Scientist: The target is a bacterial protein with an ArsR-type helix-turn-helix domain. What is its site like?

Colleague: It is a mostly helical surface, with aromatic and aliphatic side chains bordered by polar and positively charged ones.

Scientist: Here is the target: MERHLKGIANHYRIEILILLSKNNKLTLEEIIELIGAHERTVGEHVRRLYLAGLVDKKYRGRYVEHTLSPYGNLFVRFLKLFQNT

And here is the starting binder, which has three helices: SEEELARLFKEAFFDKNYDKFYEAAKEANPGKSEEEIEAIVEKAKDAMFDIVVDLLKEKIKKGFTLEEVEELVKNQ

The predicted pose of the binder on its target:
């Protein structure tokens, strides 16, 4: 298992979590646009965050809104300690 | 070491907020036993641990000492 690939994945996951702390109720398309990475890459990271319980989904008809779960909110408080360093 | 970083996150952050994680899991999963809720919290911890270890290792590579990281986390 390549540690380099894992580190890159976790970088995007951190960015997504921080994004959702600042922007509530985003669709996947909005997350992709704001992150600025390939659709497949962002989608997989969002899915992994959802499966881990850090991101919640709310279905609004044809689209899905993403928010931080209570776990995600608490975790972002920790992550922000290192955001500007 | 990764073990030291894992202990730092657990002792300085996760354990101090365990009740909040537990209550959030309980609210999200009504009707589950205490053992089932604890397992859900443990799964979320594992996901957070994976991300945190990589983050802290990068900060140490950029010149943070383990002591500086420890102080930053413990003063929250």
């Amino acid at each position: 298992m390549e540690r380099h690939l894992k580190g890159i994945a976790n970088h995007y996951r951190i960015e997504i979590l921080i994004l959702l702390s600042k922007n509530n109720k985003l669709t996947l398309e909005e997350i992709i646009e704001l992150i600025g990475a390939h659709e497949r890459t962002v989608g997989e990271h969002v899915r992994r965050l959802y499966l881990a319980g850090l991101v919640d989904k709310k279905y609004r008809g044809r689209y899905v809104e993403h928010t931080l779960s209570p776990y995600g909110n608490l975790f972002v408080r920790f992550l922000k300690l290192f955001q500007n360093t | 070491s990764e073990e030291e970083l894992a202990r730092l996150f657990k002792e300085a952050f996760f354990d101090k907020n365990y009740d909040k994680f537990y209550e959030a899991a309980k609210e999200a999963n009504p009707g589950k036993s205490e053992e089932e809720i604890e397992a859900i919290v443990e799964k979320a911890k594992d996901a957070m641990f994976d991300i945190v270890v990589d983050l802290l290792k990068e900060k140490i590579k950029k010149g943070f000492t383990l002591e500086e990281v420890e102080e930053l986390v413990k003063n929250q």

Colleague: Every structure and binding outcome here is predicted, and none is measured. Each trial edits the best binder so far, the template, and is compared with it.

Scientist: The first trial is Ile51Lys+Phe64Met. The binder's Ile51, in helix 2, packs against target Ile14 and Phe75, while its loop residue Phe64 touches target Thr85. What happens?

Colleague: The variant is predicted to bind much more weakly, so the template stays. No reliable pose emerges. Burying a lysine charge among hydrophobic side chains is the likely problem, though the edits aren't separated.

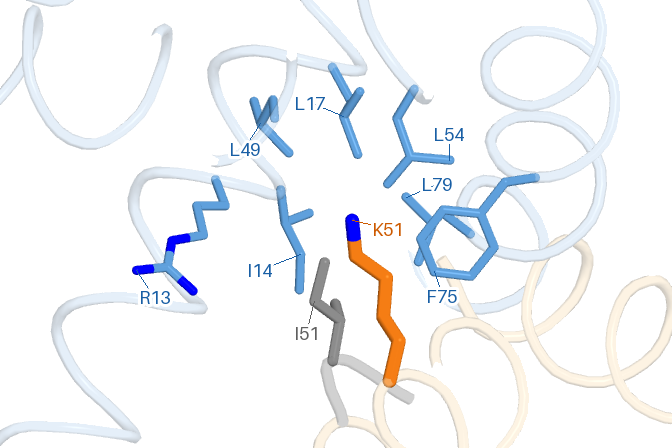
Ile51Lys laid onto the template's pose near target Ile14 and Phe75, with the old side chain gray, the new one orange and target residues blue. Dashes in these pictures mark polar contacts in a single prediction; some don't hold up in repeat predictions, and the text doesn't count them.

Scientist: What about Phe13Ile+Phe21Tyr, in helix 1? Phe13 rests on target Leu74 and Phe78, and Phe21 on target Tyr71 and Leu74.

Colleague: Predicted affinity decreases, and the binder's placement is uncertain. Isoleucine may cover less of this hydrophobic patch, or the tyrosine hydroxyl may lack a partner.

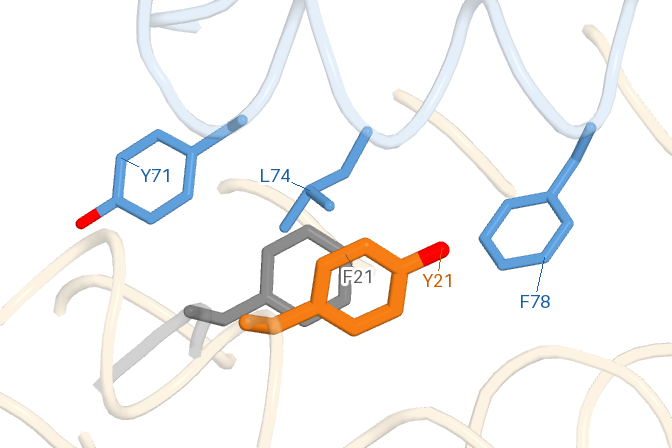
Phe21Tyr with target Tyr71, Leu74 and Phe78.

Scientist: In Ala24Leu+Asp50Asn, the old alanine touches target Pro70, and the aspartate forms a salt bridge with target Lys6.

Colleague: Predicted affinity is about unchanged, and the template stays. Leu24 also reaches target Tyr71, while Asn50 trades the salt bridge for a backbone hydrogen bond with target Asn10. Binder Ala25 loses Tyr71 and binder Asp54 its bond to Asn10, so gains and losses may cancel.

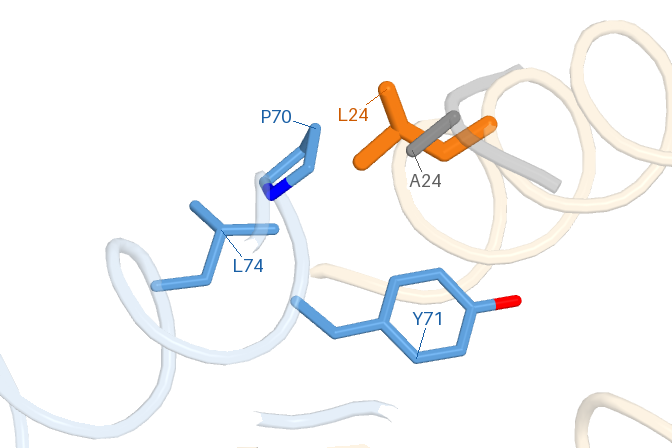
Ala24Leu with target Pro70, Tyr71 and Leu74.

Scientist: And Ala24Ile+Ala25Leu? Ala24 meets target Pro70, and Ala25 packs against target Tyr71 with a backbone hydrogen bond.

Colleague: That pair is predicted to bind more weakly. Ile24 keeps Pro70, but Leu25 has no consistent contact. There may be little room for leucine beside Tyr71.

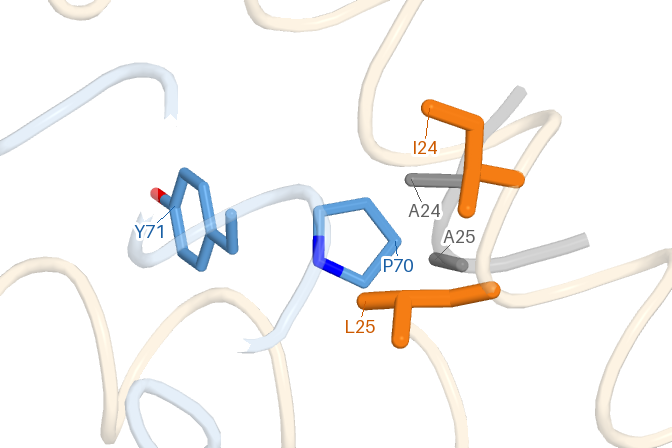
Ala24Ile+Ala25Leu with target Pro70 and Tyr71.

Scientist: Next is Met48Asn+Phe64Tyr. Met48, in helix 2, lies against target Leu54 and Phe75, and Phe64 against target Thr85.

Colleague: Predicted affinity decreases sharply, with no dependable pose. A short, polar asparagine probably suits that oily surface poorly, although the tyrosine could contribute.

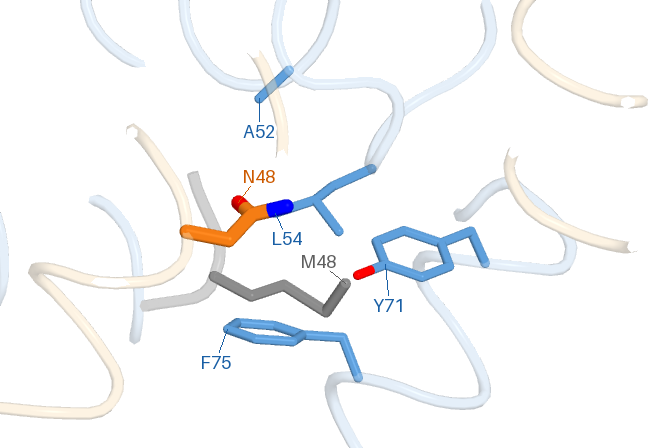
Met48Asn with target Leu54, Tyr71 and Phe75.

Scientist: How does Phe21Met+Leu56Met fare? Phe21 covers target Tyr71 and Leu74, and Leu56, in helix 2, touches target Phe82.

Colleague: It is predicted to bind more tightly and becomes the template. Met21 packs on Tyr71 and takes over the backbone hydrogen bond from binder Ala25, while Met56 keeps Phe82. Binder Asn17 now meets Leu74, and binder Met48 reaches Tyr71. Flexible methionines may settle more easily around the target's rings, but neither edit can take sole credit.

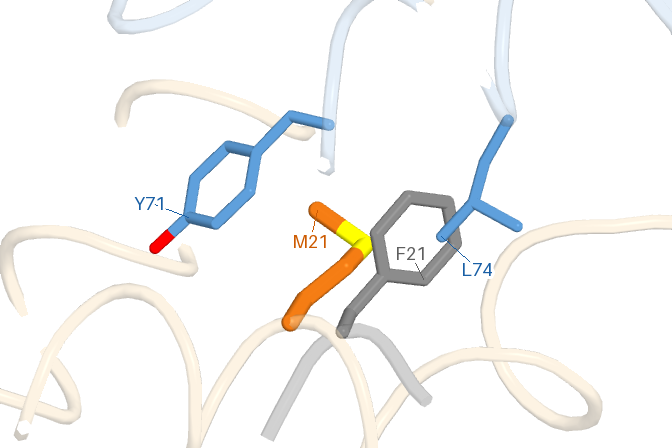
Phe21Met with target Tyr71 and Leu74.

Scientist: Then comes Ala12Leu+Met21Phe. Ala12, in helix 1, touches target Phe78, and Met21 has those contacts with target Tyr71.

Colleague: Here predicted affinity decreases greatly. Phe21 keeps the hydrogen bond and regains target Leu74, but Leu12 holds no steady contact, and binder Phe13 loses target Phe75. The added bulk may shift helix 1, on top of any cost from restoring phenylalanine.

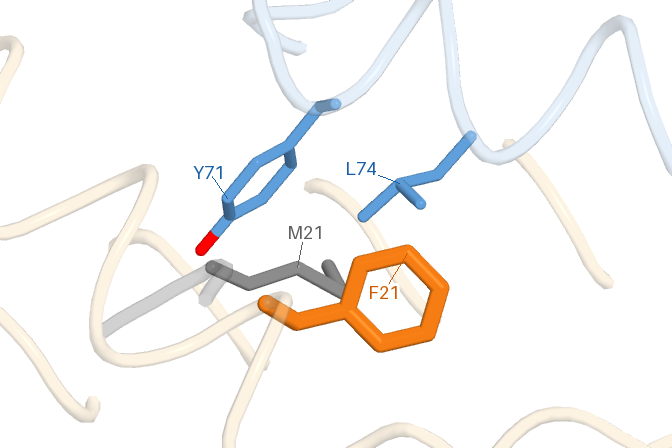
Met21Phe with target Tyr71 and Leu74.

Scientist: What of Met48Ile+Lys59Trp? Met48 spans target Leu54, Tyr71 and Phe75. Lys59, in helix 2, packs on target Phe82 and hydrogen-bonds to its backbone and to target Thr85.

Colleague: The variant is predicted to bind far more weakly and cannot be placed with confidence. Tryptophan is unlikely to reproduce lysine's hydrogen bonds, and branched isoleucine lacks methionine's reach. Either could matter.

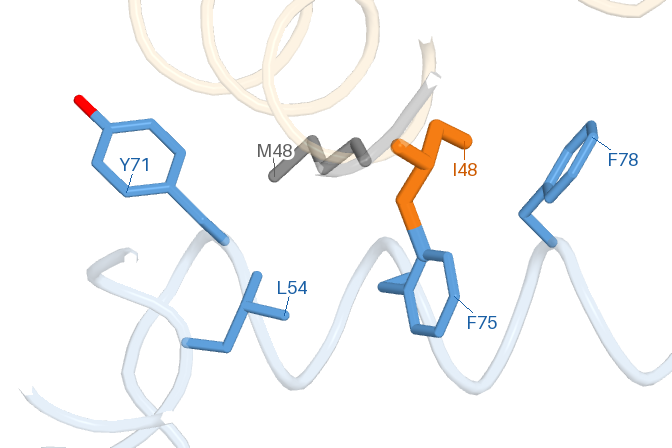
Met48Ile with target Leu54, Tyr71, Phe75 and Phe78.

Scientist: Take Phe64Met+Leu72Ile. Phe64 touches target Thr85, and Leu72, in helix 3, touches target Phe82 and Thr85.

Colleague: Predicted affinity increases, making this the template. Met64 keeps Thr85, while Ile72 packs on target Leu81 and Phe82, plausibly a better hydrophobic match. Elsewhere, binder Phe9 regains target Phe75, binder Lys43 packs on target Leu51, and binder Asp50 hydrogen-bonds to target Asn10. Methionine's acceptability at 64 also points toward Lys51 as the first trial's problem.

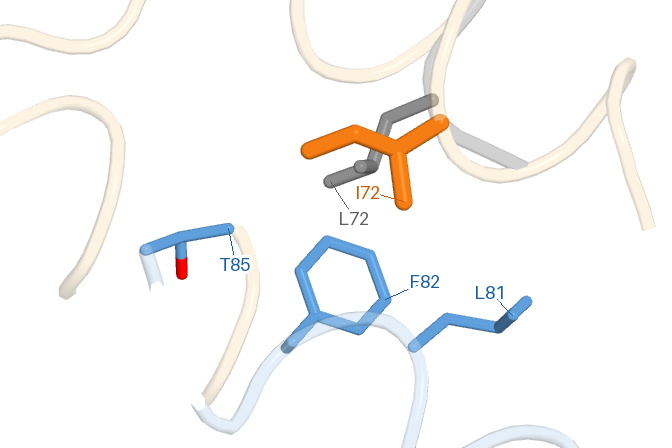
Leu72Ile with target Leu81, Phe82 and Thr85.

Scientist: Back in helix 1, there is Phe9Leu+Asn17Gln. Phe9 sits against target Phe75 and Phe78, and Asn17 against target Leu74.

Colleague: The result is a large decrease in predicted affinity. Leu9 only grazes Phe78, Gln17 only grazes Leu74, and binder Phe13 loses Leu74 and Phe75. Helix 1 seems to loosen, perhaps because leucine cannot replace the ring's broad face.

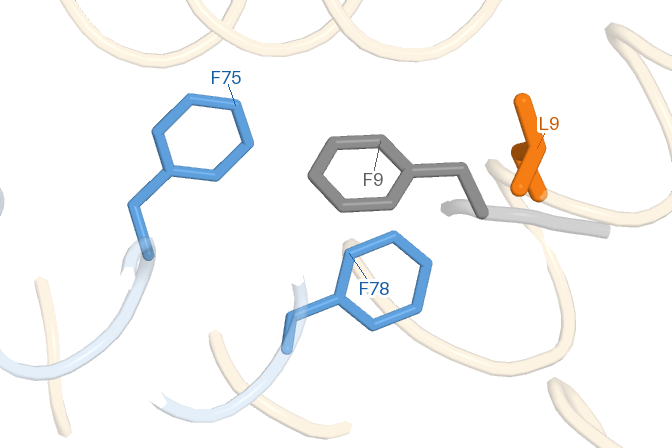
Phe9Leu with target Phe75 and Phe78.

Scientist: And Phe9Leu+Met48Gln? Both old residues touch target Phe75, with Phe9 also on target Phe78 and Met48 on target Leu54 and Tyr71.

Colleague: It is predicted to bind much more weakly, with no trustworthy pose. Glutamine is about methionine's length but polar, so the pair probably removes hydrophobic cover from Phe75 on two sides.

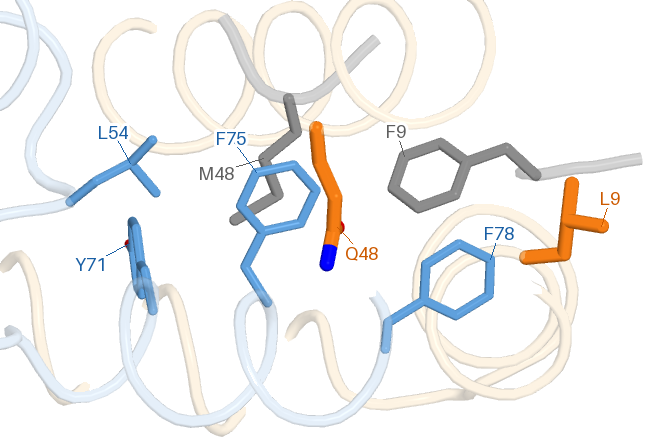
Phe9Leu+Met48Gln laid onto the template's pose, with target Leu54, Tyr71, Phe75 and Phe78.

Scientist: In Ala25Asp+Met48Thr, the alanine now just brushes target Tyr71, while Met48 packs on that ring and on target Leu54 and Phe75.

Colleague: Predicted affinity decreases. Thr48 retains Leu54 and Phe75 but loses Tyr71, Asp25 finds no steady partner, and binder Met21 loses its hydrogen bond. A poorer hold on Tyr71 is a plausible cause.

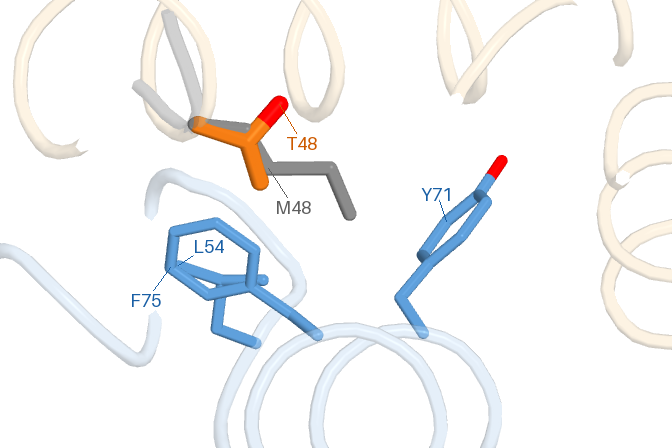
Met48Thr with target Leu54, Tyr71 and Phe75.

Scientist: What does Val73Ile+Gln76Asn do? Val73, in helix 3, packs on target Phe78 and Phe82, and the terminal Gln76 on target Phe78 and Leu81.

Colleague: Predicted affinity decreases steeply. Ile73 keeps both rings, the shorter Asn76 keeps only Leu81, and binder Lys43 no longer packs on target Leu51. Those modest changes don't explain so large a drop.

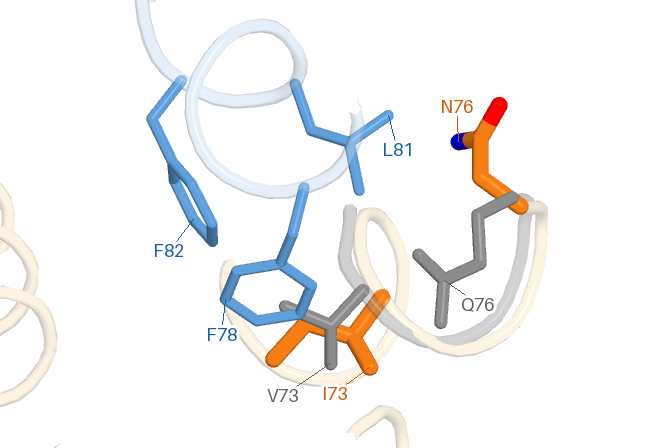
Val73Ile+Gln76Asn with target Phe78, Leu81 and Phe82.

Scientist: Consider Lys43Ile+Leu55Val, in helix 2. Lys43 packs on target Leu51 and hydrogen-bonds to its backbone, while Leu55 bridges target Ile14 and Phe82.

Colleague: This one is predicted to bind more weakly. Ile43 scarcely meets target Leu51 and Ala52, and its side chain cannot hydrogen-bond. Val55 keeps Phe82 but loses Ile14, and binder Asp54 loses a salt bridge to target Lys6. Both replacements may be too short.

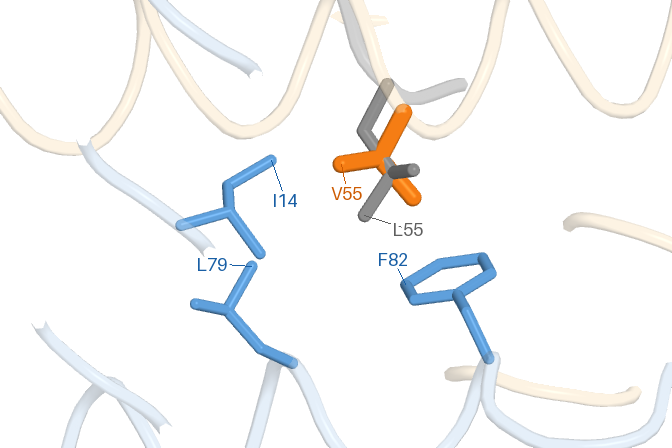
Leu55Val with target Ile14, Leu79 and Phe82.

Scientist: How about Ile51Tyr+Met56Leu? Ile51 contacts target Ile14 and Phe75, and Met56 now contacts target Phe78 and Phe82.

Colleague: Predicted affinity decreases greatly. Tyr51 keeps the old partners and adds target Asn10, Arg13, Leu49 and Leu54, while Leu56 loses Phe78. Binder Met21 loses its hydrogen bond and binder Asp54 its salt bridge. The ring may be wedging the surfaces apart, so more contacts need not mean a better fit.

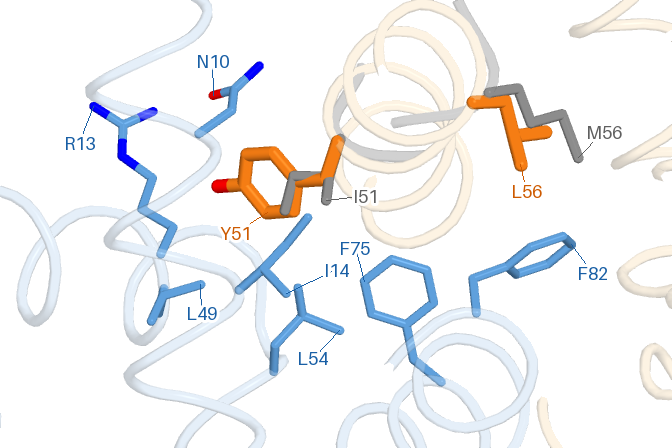
Ile51Tyr+Met56Leu with target Asn10, Arg13, Ile14, Phe75 and Phe82.

Scientist: Next, Met21Gln+Ile51Asp. Met21 packs on and hydrogen-bonds to target Tyr71, and Ile51 sits on target Ile14 and Phe75.

Colleague: The pair is predicted to bind far more weakly, and its pose is unresolved. Both edits put polar groups against hydrophobic surface, and taking aspartate's charge out of water is probably especially costly.

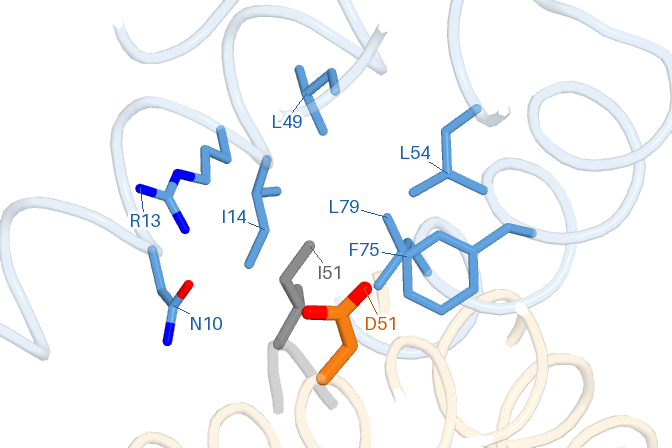
Ile51Asp laid onto the template's pose, with target Arg13, Ile14 and Phe75.

Scientist: With Asn17His+Leu55Phe, the old asparagine touches target Leu74, and the leucine touches target Ile14 and Phe82.

Colleague: There is a large decrease in predicted affinity. His17 keeps Leu74, and Phe55 adds target Leu79. However, binder Met56 and Gln76 lose target Phe78, and binder Lys59 loses its bond to target Thr85's backbone. The bigger side chain at 55 may displace its neighbours.

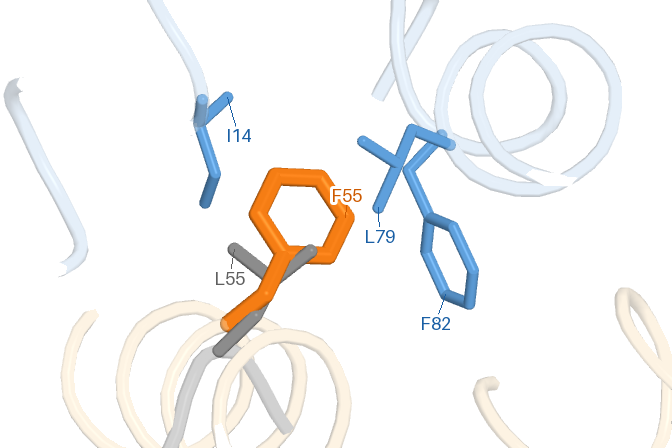
Leu55Phe with target Ile14, Leu79 and Phe82.

Scientist: What happens with Val52Ala+Val73Ile? Val52, in helix 2, packs on target Phe75 and Phe78, and Val73 on target Phe78 and Phe82.

Colleague: It is predicted to bind more tightly and is carried forward as the template. Both new residues keep the old partners. Binder Glu2 gains a salt bridge to target Arg3, while binder Ala24 loses target Pro70 and binder Gln76 loses Phe78. Shrinking one side chain and enlarging another may improve the fit around Phe78. Since Val73Ile fared badly with Gln76Asn, its companion edit appears to matter.

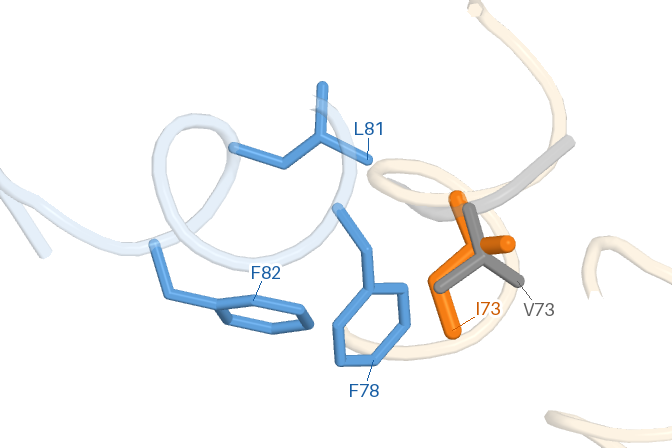
Val73Ile with target Phe78, Leu81 and Phe82.

Scientist: And Met48Trp+Met56Tyr? Met48 lies on target Leu54, Tyr71 and Phe75, and Met56 on target Phe78 and Phe82.

Colleague: Predicted affinity decreases sharply, and no convincing pose is found. Large, rigid rings may not fit where the methionines bend around the target's aromatics.

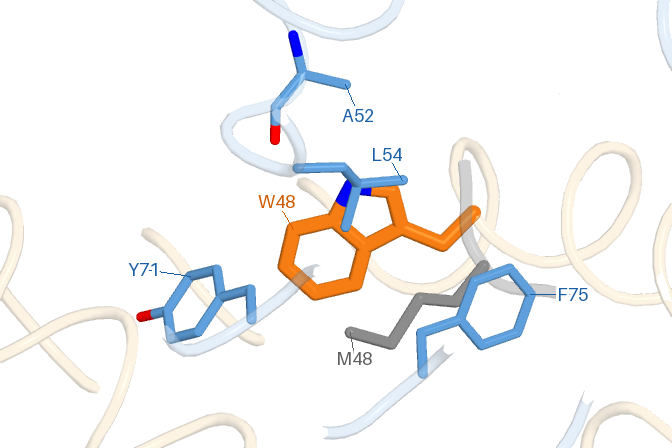
Met48Trp laid onto the template's pose, with target Leu54, Tyr71 and Phe75.

Scientist: Which design is best overall?

Colleague: The one carrying Phe21Met+Val52Ala+Leu56Met+Phe64Met+Leu72Ile+Val73Ile. It is predicted to bind much more tightly than the starting binder, with a confidently modelled interface.

Its sequence is: SEEELARLFKEAFFDKNYDKMYEAAKEANPGKSEEEIEAIVEKAKDAMFDIAVDLMKEKIKKGMTLEEVEEIIKNQ

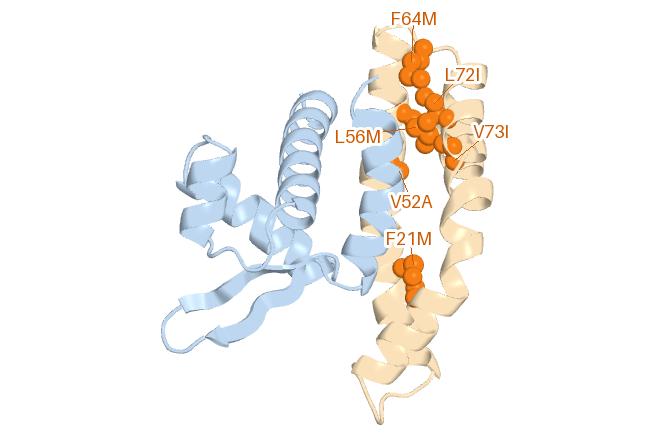
The final complex, with the target pale blue, the binder pale orange and side chains that differ from the start as orange spheres.

Scientist: So what does this target want from a binder?

Colleague: The predictions favor closely fitted hydrophobic cover over target Tyr71, Leu74, Phe75, Phe78 and Phe82, extending to Ile14. Because the edits come in pairs, preferences at single positions remain inferences.

On the binder, helix 1 does best with phenylalanines at 9 and 13, methionine at 21 and small residues at 12 and 25. Helix 2 favors flexible methionines at 48 and 56, medium aliphatic side chains at 51 and 55, and alanine at 52 paired with isoleucine at 73 in helix 3. Met64 and Ile72 together suit the target's C-terminal end.

Around that core, the favored design keeps binder Lys43 and Lys59 for hydrogen bonds to the target's backbone, binder Asp50 and Asp54 facing target Lys6 and Asn10, and binder Gln76 against target Leu81. The predictions argue against charge at binder position 51, polar or shorter side chains at 48, and bulky rings at 48, 51 or 55, even when those rings add contacts.